Engineer: The target is a bacterial ferrous iron transporter FeoA-like domain-containing protein: MDLSKVKVGKTVIIKKINLKGTLKRKFMDMGILEGEMVTLEKIAPMGDPLEVTIKNYKLSLRKNEASLIEVEEVQ

The starting nanobody, numbered sequentially rather than by an antibody scheme, is: QVQLQESGGGLVQPGGSLRLSCAASGFTSNIRYMYWVRQAPGEGREWVSVIKVSNGRTYYADSVKGRFTIARDNVKNTLYLLMDSLKSDDTAVYYCAAYEYDPRRRTAATHWGQGTQVTVSS

The predicted pose of the binder on its target:
């Protein structure tokens, strides 16, 4: 499954990061790797953007950006 | 600050067993999960097993189910991975991790150990 399909309040583990460009560079600079856990905080009323807490950061991701991050639920 | 140190890695023959340990210090009440992740040469990191701190529930990747057991000694603050029936595909650096999450502040941190090498070779 991908991060765009995770329900609010769930914590998941990153399996694969398929991001490109500036956002990929930002994740690498922040040390965000496969195996990091992510908590989904909010989804905006329009379904985009998603607010996540990952590592020490709160990030807003567009739905199409979040869909490029493969995740696994650990409930 | 949470600090994690893995130990127990080594060279083992196929079919063998190892027990990995992860000593934790600075453990806080906001640690929600402790877990193992492995990385084989030339590959990305792959989660292996997770224990939920609040209730002790355990989760395993399909590749290790029935062969690996995760356990936690909360008196010693030590996480274990008992690995049985080891295969060459299990060769990797194994990392201990702890996920800290504060729902009031909506802040998180992942704490990582430095890794311990497991090599399964005849």
């Amino acid at each position: 499954m991908d991060l765009s399909k995770v329900k609010v309040g769930k914590t998941v583990i990153i399996k694969k990061i398929n991001l490109k460009g500036t956002l990929k560079r930002k994740f690498m600079d922040m040390g965000i790797l496969e195996g990091e856990m992510v908590t989904l905080e909010k989804i905006a009323p329009m379904g985009d953007p998603l607010e996540v807490t990952i590592k020490n950061y709160k990030l807003s991701l567009r739905k199409n950006e979040a869909s490029l991050i493969e995740v696994e639920e650990v409930q | 600050q949470v600090q994690l140190q893995e130990s127990g890695g080594g060279l083992v023959q196929p079919g063998g067993s190892l027990r990995l340990s992860c000593a934790a210090s600075g453990f806080t009440s906001n640690i929600r999960y402790m877990y193992w992740v492995r990385q084989a040469p030339g590959e990305g990191r792959e989660w292996v097993s997770v224990i939920k701190v609040s209730n002790g529930r355990t989760y395993y990747a399909d590749s290790v189910k029935g062969r690996f057991t995760i356990a936690r000694d909360n008196v010693k603050n030590t996480l274990y991975l008992l690995m049985d029936s080891l295969k060459s595909d299990d060769t990797a650096v194994y990392y201990c991790a702890a996920y800290e999450y504060d729902p009031r502040r909506r802040t998180a941190a992942t704490h990582w150990g430095q890794g311990t090498q497991v090599t399964v070779s005849s």

Analyst: All structures and binding outcomes here are computed by a model, not measured.

Engineer: The first trial combines Y99R, A108T and A109G in the binder's CDR3. How does it fare?

Analyst: It ranks far worse than the starting design, which remains the current lead. Binder Tyr99 rests against target Thr11 and Met37 and hydrogen-bonds to Thr39, while the two alanines only graze the target. The variant has no reliable predicted placement. Losing the tyrosine is a plausible cause, but the three edits cannot be separated.

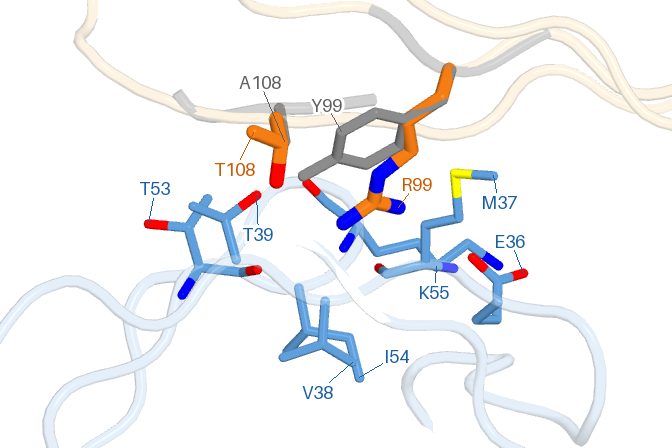
Y99R and A108T on the earlier pose near target Met37, Thr39 and Thr53, with old side chains gray, new ones orange and target residues blue. Throughout, dashed lines are the polar contacts of just the one model drawn; a bond that most other predictions lack is treated as absent in the text.

Engineer: What about K52R in CDR2?

Analyst: That is expected to help, and it becomes the current lead. Binder Lys52 hydrogen-bonds to the backbone of Gln75, the last residue of the target chain. Arginine keeps that bond and also lies against Gln75, so its broad guanidinium group probably adds contact while preserving the charge.

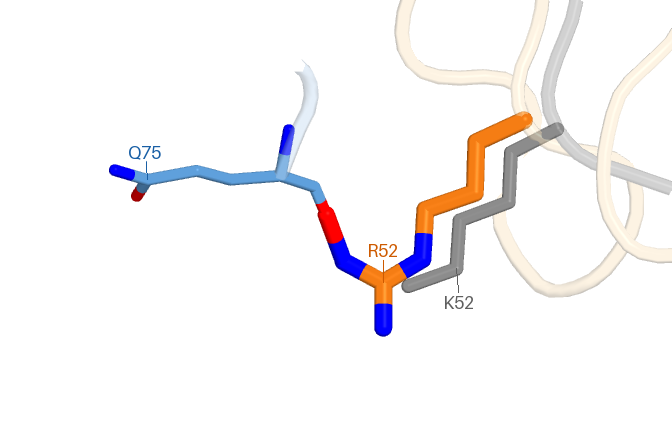
K52R beside target Gln75.

Engineer: And Y101R in CDR3?

Analyst: It is expected to reduce affinity sharply, so the tyrosine stays. Binder Tyr101 covers target Thr39, Glu41 and Thr53 and hydrogen-bonds to Glu41. Arginine could in principle pair with that glutamate, yet the model cannot place the variant with confidence. Opposite charge seems a poor substitute for the ring's fit against these strands.

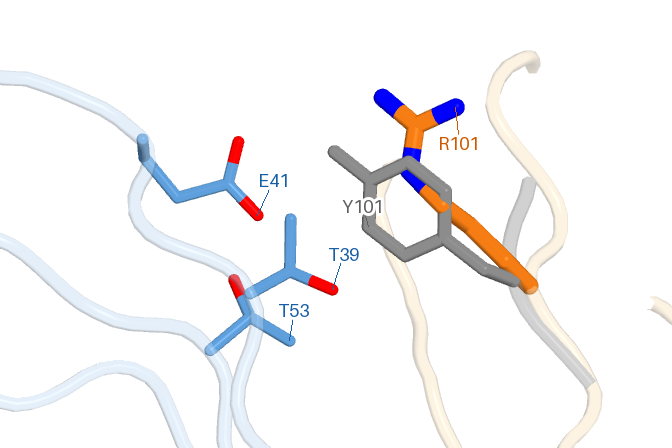
Y101R on the earlier pose, with target Thr39, Glu41 and Thr53.

Engineer: What happens with Y35R, Y59N and Y101F, one in each CDR?

Analyst: The variant is far less likely to bind, by the model, and is dropped. Binder Tyr35 hydrogen-bonds to the backbone of target Gly35, binder Tyr59 to that of target Gln75, and binder Tyr101 to target Glu41. All three hydroxyls and two of the rings go at once, and no dependable complex emerges to show which loss matters most.

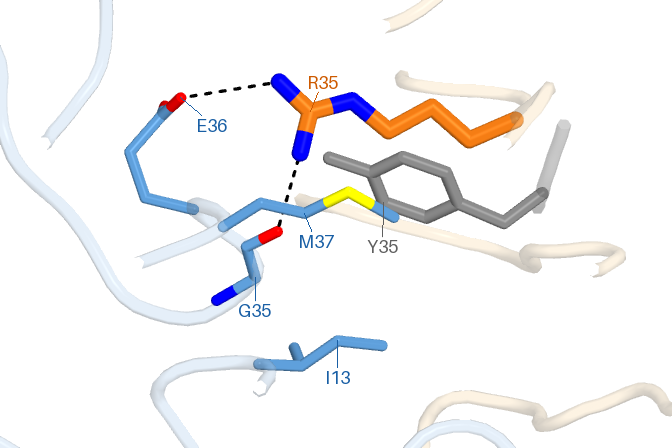
Y35R near target Ile13, Gly35, Glu36 and Met37.

Engineer: How does R106H in CDR3 compare?

Analyst: It ranks about the same, leaving the current lead in place. Binder Arg106 forms salt bridges with target Glu41 and Glu51, but also sits near the target's positive Lys42 and Lys58. Histidine, usually neutral, hydrogen-bonds to target Glu41 and, through its backbone, to Thr53. Lost attraction and relieved repulsion may roughly cancel.

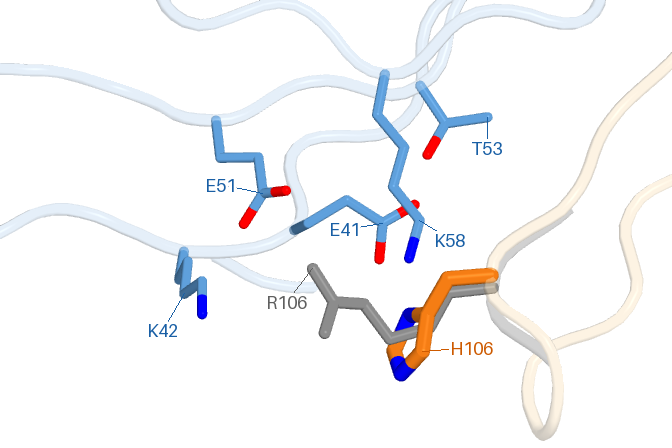
R106H among target Glu41, Lys42, Glu51, Thr53 and Lys58.

Engineer: What does A109R do, further along that loop?

Analyst: Predicted affinity is essentially unchanged, and the edit is not kept. Either side chain only brushes target Lys55. Elsewhere, binder Arg106 is no longer close to target Lys58, while binder Trp112 loses its hydrogen bond to target Glu36, changes that may offset each other.

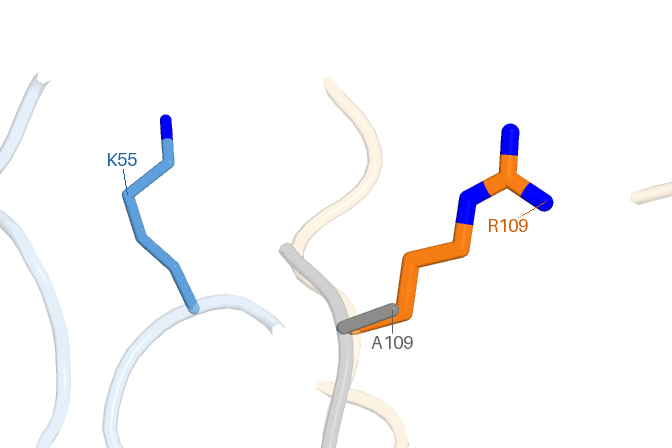
A109R beside target Lys55.

Engineer: And T110S, also in CDR3?

Analyst: On this lead it is expected to hurt badly, so it is set aside. Binder Thr110 hydrogen-bonds to target Glu36, and the serine variant finds no trustworthy position on the target. Serine keeps the hydroxyl and lacks only a methyl group, so the contacts do not explain so large a drop.

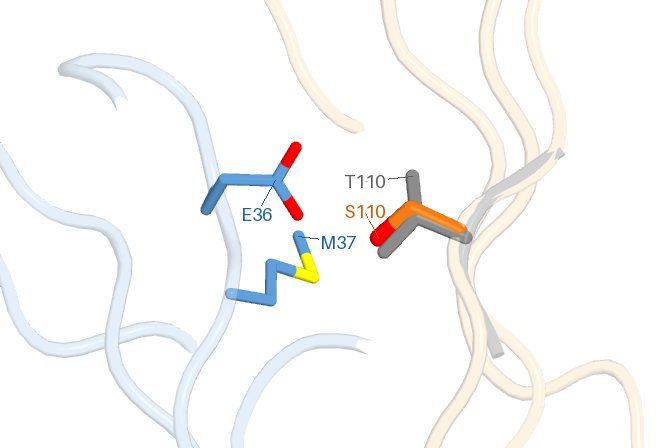
T110S on the earlier pose, with target Glu36 and Met37.

Engineer: The next trial replaces an arginine in each CDR: R32Q, R57N and R106H. What is the result?

Analyst: It ranks better, and all three edits carry forward. Binder position 32 has no steady target contact before or after, and position 57 gives up only a faint touch on target Gln75. Binder His106 rests on target Glu41 and hydrogen-bonds to it, without arginine's salt bridges or like-charge contacts. Less positive charge may suit this lysine-rich target. R106H alone was neutral, so the gain appears to need at least one of the other edits.

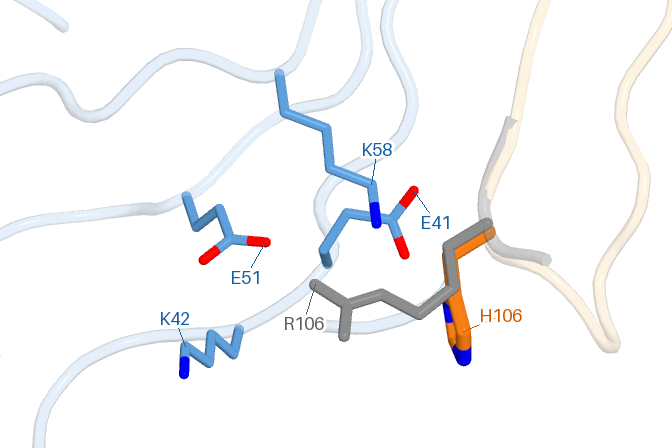
R106H with target Glu41, Lys42, Glu51 and Lys58.

Engineer: Back in CDR2, what about R52T?

Analyst: By the model, binding becomes far less likely, and arginine stays. In the current lead, binder Arg52 only skims target Gln75, yet with threonine the placement of the whole binder is uncertain. Lysine and arginine can both reach that residue's backbone, so length or charge may matter, though such a light contact hardly accounts for the size of the loss.

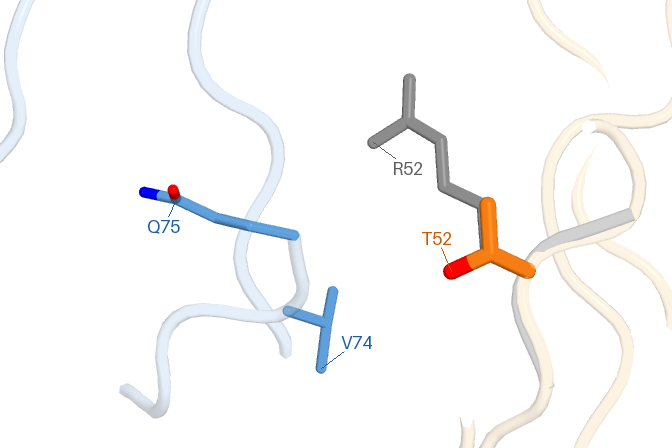
R52T on the earlier pose, near target Val74 and Gln75.

Engineer: How does R105P in CDR3 do?

Analyst: It ranks worse and is discarded. Binder Arg105 lightly touches target Lys58, whereas proline makes no lasting contact. Hydrogen bonds appear from binder His106 to target Lys58 and from binder Ala108 to target Asn56, but binder Tyr59 loses its packing against target Val74. Proline's constrained backbone may shift the loop at a net cost.

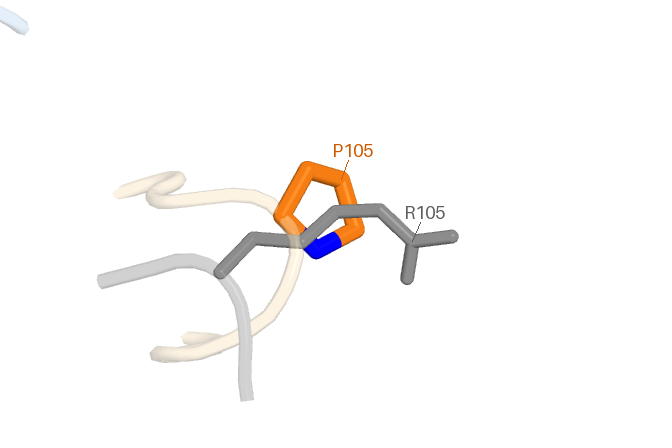
R105P, with no target residue close enough to be drawn.

Engineer: What if Y99W exchanges one aromatic residue for another?

Analyst: A large reduction in affinity is expected, so the current lead stands. Binder Tyr99 combines packing on target Thr11 and Met37 with a hydrogen bond to Thr39, and the tryptophan variant yields no convincing complex. Its bulkier ring has no hydroxyl, which suggests the site needs tyrosine's particular size and polar tip.

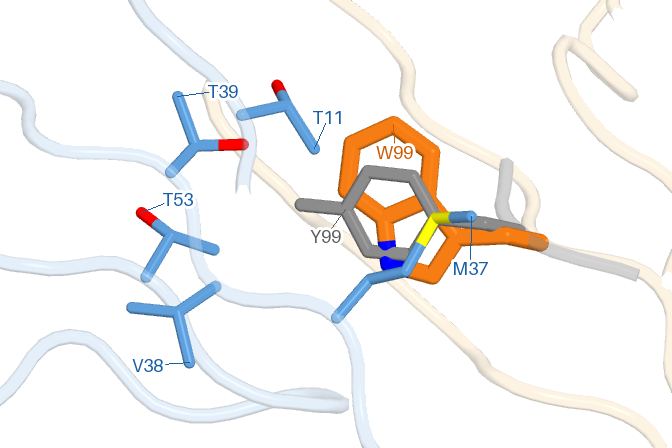
Y99W among target Thr11, Met37, Val38, Thr39 and Thr53.

Engineer: And A108G in CDR3?

Analyst: This edit is expected to enhance affinity and joins the current lead. Binder Ala108 sits against target Thr53, while glycine only grazes Thr53, Lys55 and Asn56. In the binder's framework, Trp47 gains contact with target Lys15. Glycine's backbone freedom may let the binder settle more comfortably, outweighing the lost methyl contact.

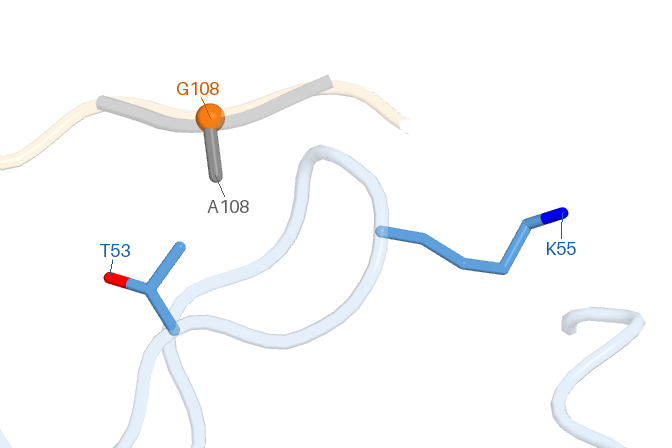
A108G near target Thr53 and Lys55.

Engineer: T110S comes up again, now on this lead. How does it fare?

Analyst: This time it ranks better and is kept. The hydrogen bond from binder Thr110 to target Glu36 gives way to light contact with Glu36 and Met37. The backbone of binder Gly108 now hydrogen-bonds to target Asn56, and that of binder His106 to target Thr53. In exchange, binder Trp47 loses its packing on target Lys15, and binder Ala109 its backbone bond to target Lys55. The intervening edits, perhaps the nearby glycine, seem to allow a different seating of the loop, so an edit's effect can depend on its background.

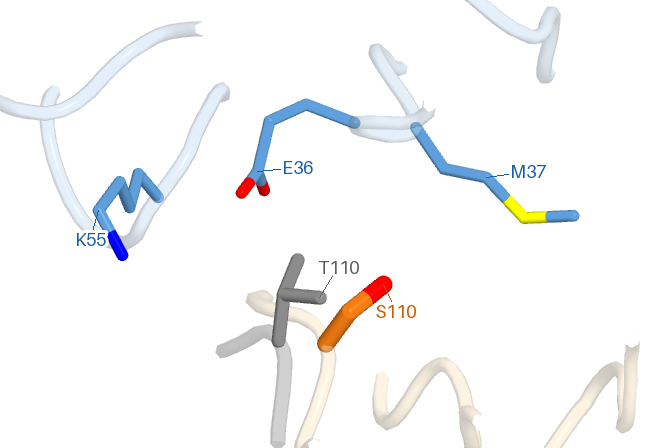
T110S with target Glu36, Met37 and Lys55.

Engineer: What about Y35L in CDR1 together with Y99Q in CDR3?

Analyst: The pair is expected to hurt greatly and is not adopted. Both binder tyrosines press against target Met37, and they hydrogen-bond to target Gly35 and Thr39 respectively. The variant cannot be placed reliably. Leucine has no polar tip and glutamine no ring, so either could be responsible.

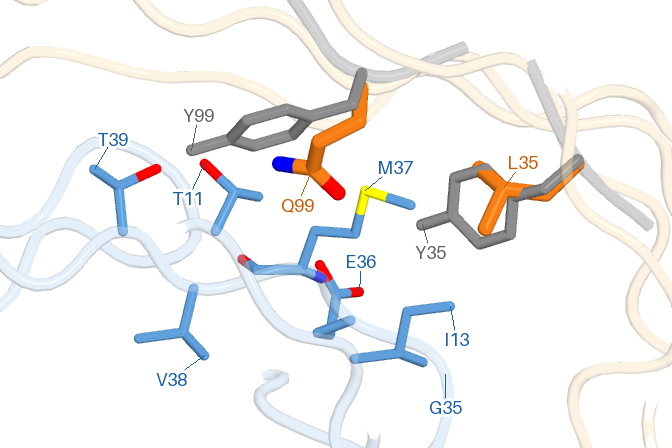
Y35L and Y99Q on the earlier pose, with target Thr11, Gly35, Met37 and Thr39.

Engineer: What does S54R do in CDR2?

Analyst: It ranks far worse, so serine remains. Binder Ser54 has no consistent target contact, but arginine brings a positive charge near target Lys55. Binder Tyr33 also loses a hydrogen bond to the backbone of target Val74. Repulsion is a likely contributor: a longer side chain can create an unfavorable contact where there was none.

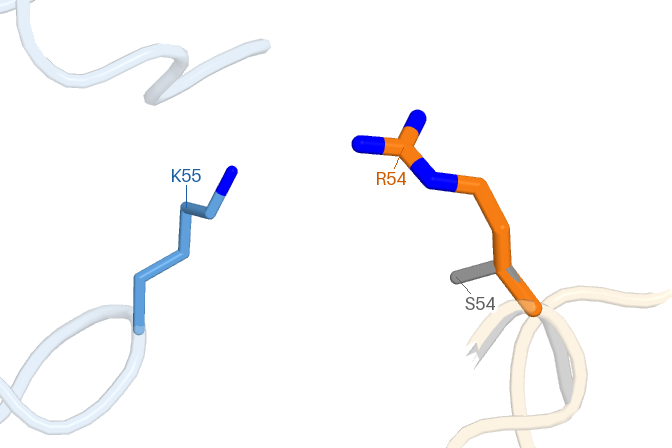
S54R near target Lys55, with the old binder laid onto the new pose.

Engineer: And R105T in CDR3?

Analyst: The model makes this variant much less likely to bind, and it is dropped. Binder Arg105 has only a glancing contact with target Lys58, yet threonine leaves no well-defined complex. Both replacements tried here rank below arginine, which the contacts do not explain. It may support the loop's shape.

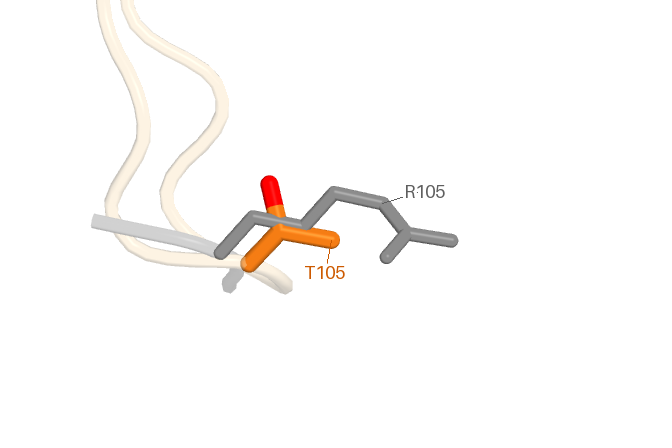
R105T, with no target residue near enough to show.

Engineer: How about Y35D in CDR1 with Y59F in CDR2?

Analyst: Together they are expected to reduce affinity steeply, and neither is kept. Binder Tyr35 engages target Gly35 and Met37, while binder Tyr59 lies on target Val74 and Gln75. The variant's placement is unresolved. Phenylalanine retains a ring, whereas aspartate would put a short, charged group by the methionine, so Y35D is the likelier cause, though it is not isolated.

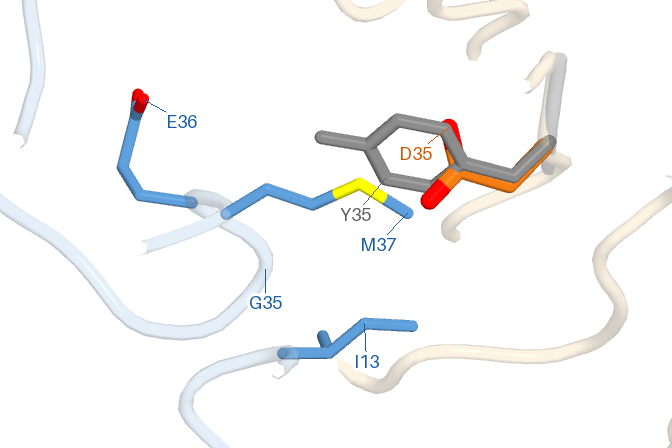
Y35D on the earlier pose, with target Ile13, Gly35, Glu36 and Met37.

Engineer: What comes of Y59A in CDR2 with D102N in CDR3?

Analyst: They are expected to help, and both enter the current lead. Binder Tyr59's packing and its hydrogen bond to the backbone of target Gln75 disappear, leaving alanine just touching target Glu72 and Val74. Binder position 102 has no steady target contact either way. Nearby, binder Asn55 gains a hydrogen bond to that same backbone, and binder Asn57 settles against target Gln75. Binder Val50 trades target Met37 for Ile13, and binder Tyr33 lets go of target Val74. Removing the ring may let CDR2 reseat, but neither edit can take the credit alone.

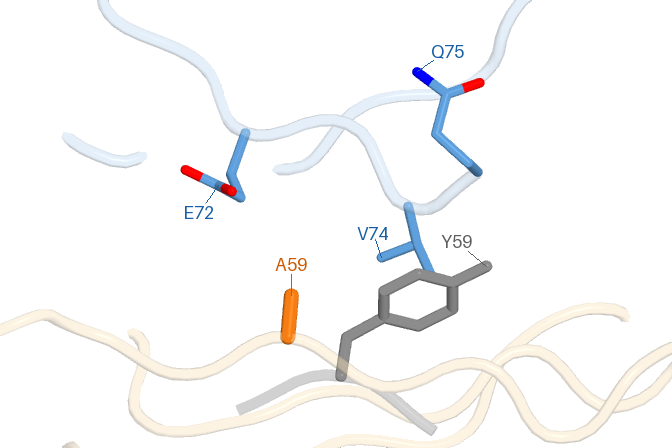
Y59A near target Glu72, Val74 and Gln75.

Engineer: Which design is best overall?

Analyst: The current lead, carrying R32Q, K52R, R57N, Y59A, D102N, R106H, A108G and T110S. It ranks far better than the start, and its interface is predicted with confidence. Its sequence is: QVQLQESGGGLVQPGGSLRLSCAASGFTSNIQYMYWVRQAPGEGREWVSVIRVSNGNTAYADSVKGRFTIARDNVKNTLYLLMDSLKSDDTAVYYCAAYEYNPRRHTGASHWGQGTQVTVSS

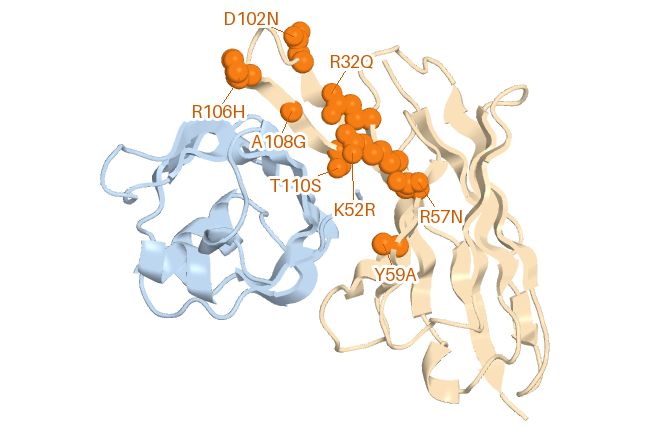
The whole final complex, with the target pale blue, the binder pale orange and side chains that differ from the start as orange spheres.

Engineer: So what does this target want from a binder?

Analyst: The predictions favor tyrosines that both pack and hydrogen-bond across the target's strands: binder Tyr35 at target Gly35 and Met37, binder Tyr99 at target Thr11, Met37 and Thr39, and binder Tyr101 at target Thr39, Glu41 and Thr53. Single edits support positions 99 and 101, while the case for 35 rests on combined edits. Binder Tyr33, Trp47, Val50 and Trp112 add packing but are untested.

Around that core, the model favors arginine at binder position 52, reaching the backbone of target Gln75 with asparagines alongside. In CDR3 it prefers to keep Arg105, accepts histidine at 106 against target Glu41, and favors glycine at 108, whose backbone bonds to target Asn56. Binder Ser110 is favored only in the later background, and Ala59 is supported only together with Asn102.

The predictions argue against replacing the core tyrosines, putting short side chains at binder positions 52 or 105, or pointing a positive charge from position 54 toward target Lys55.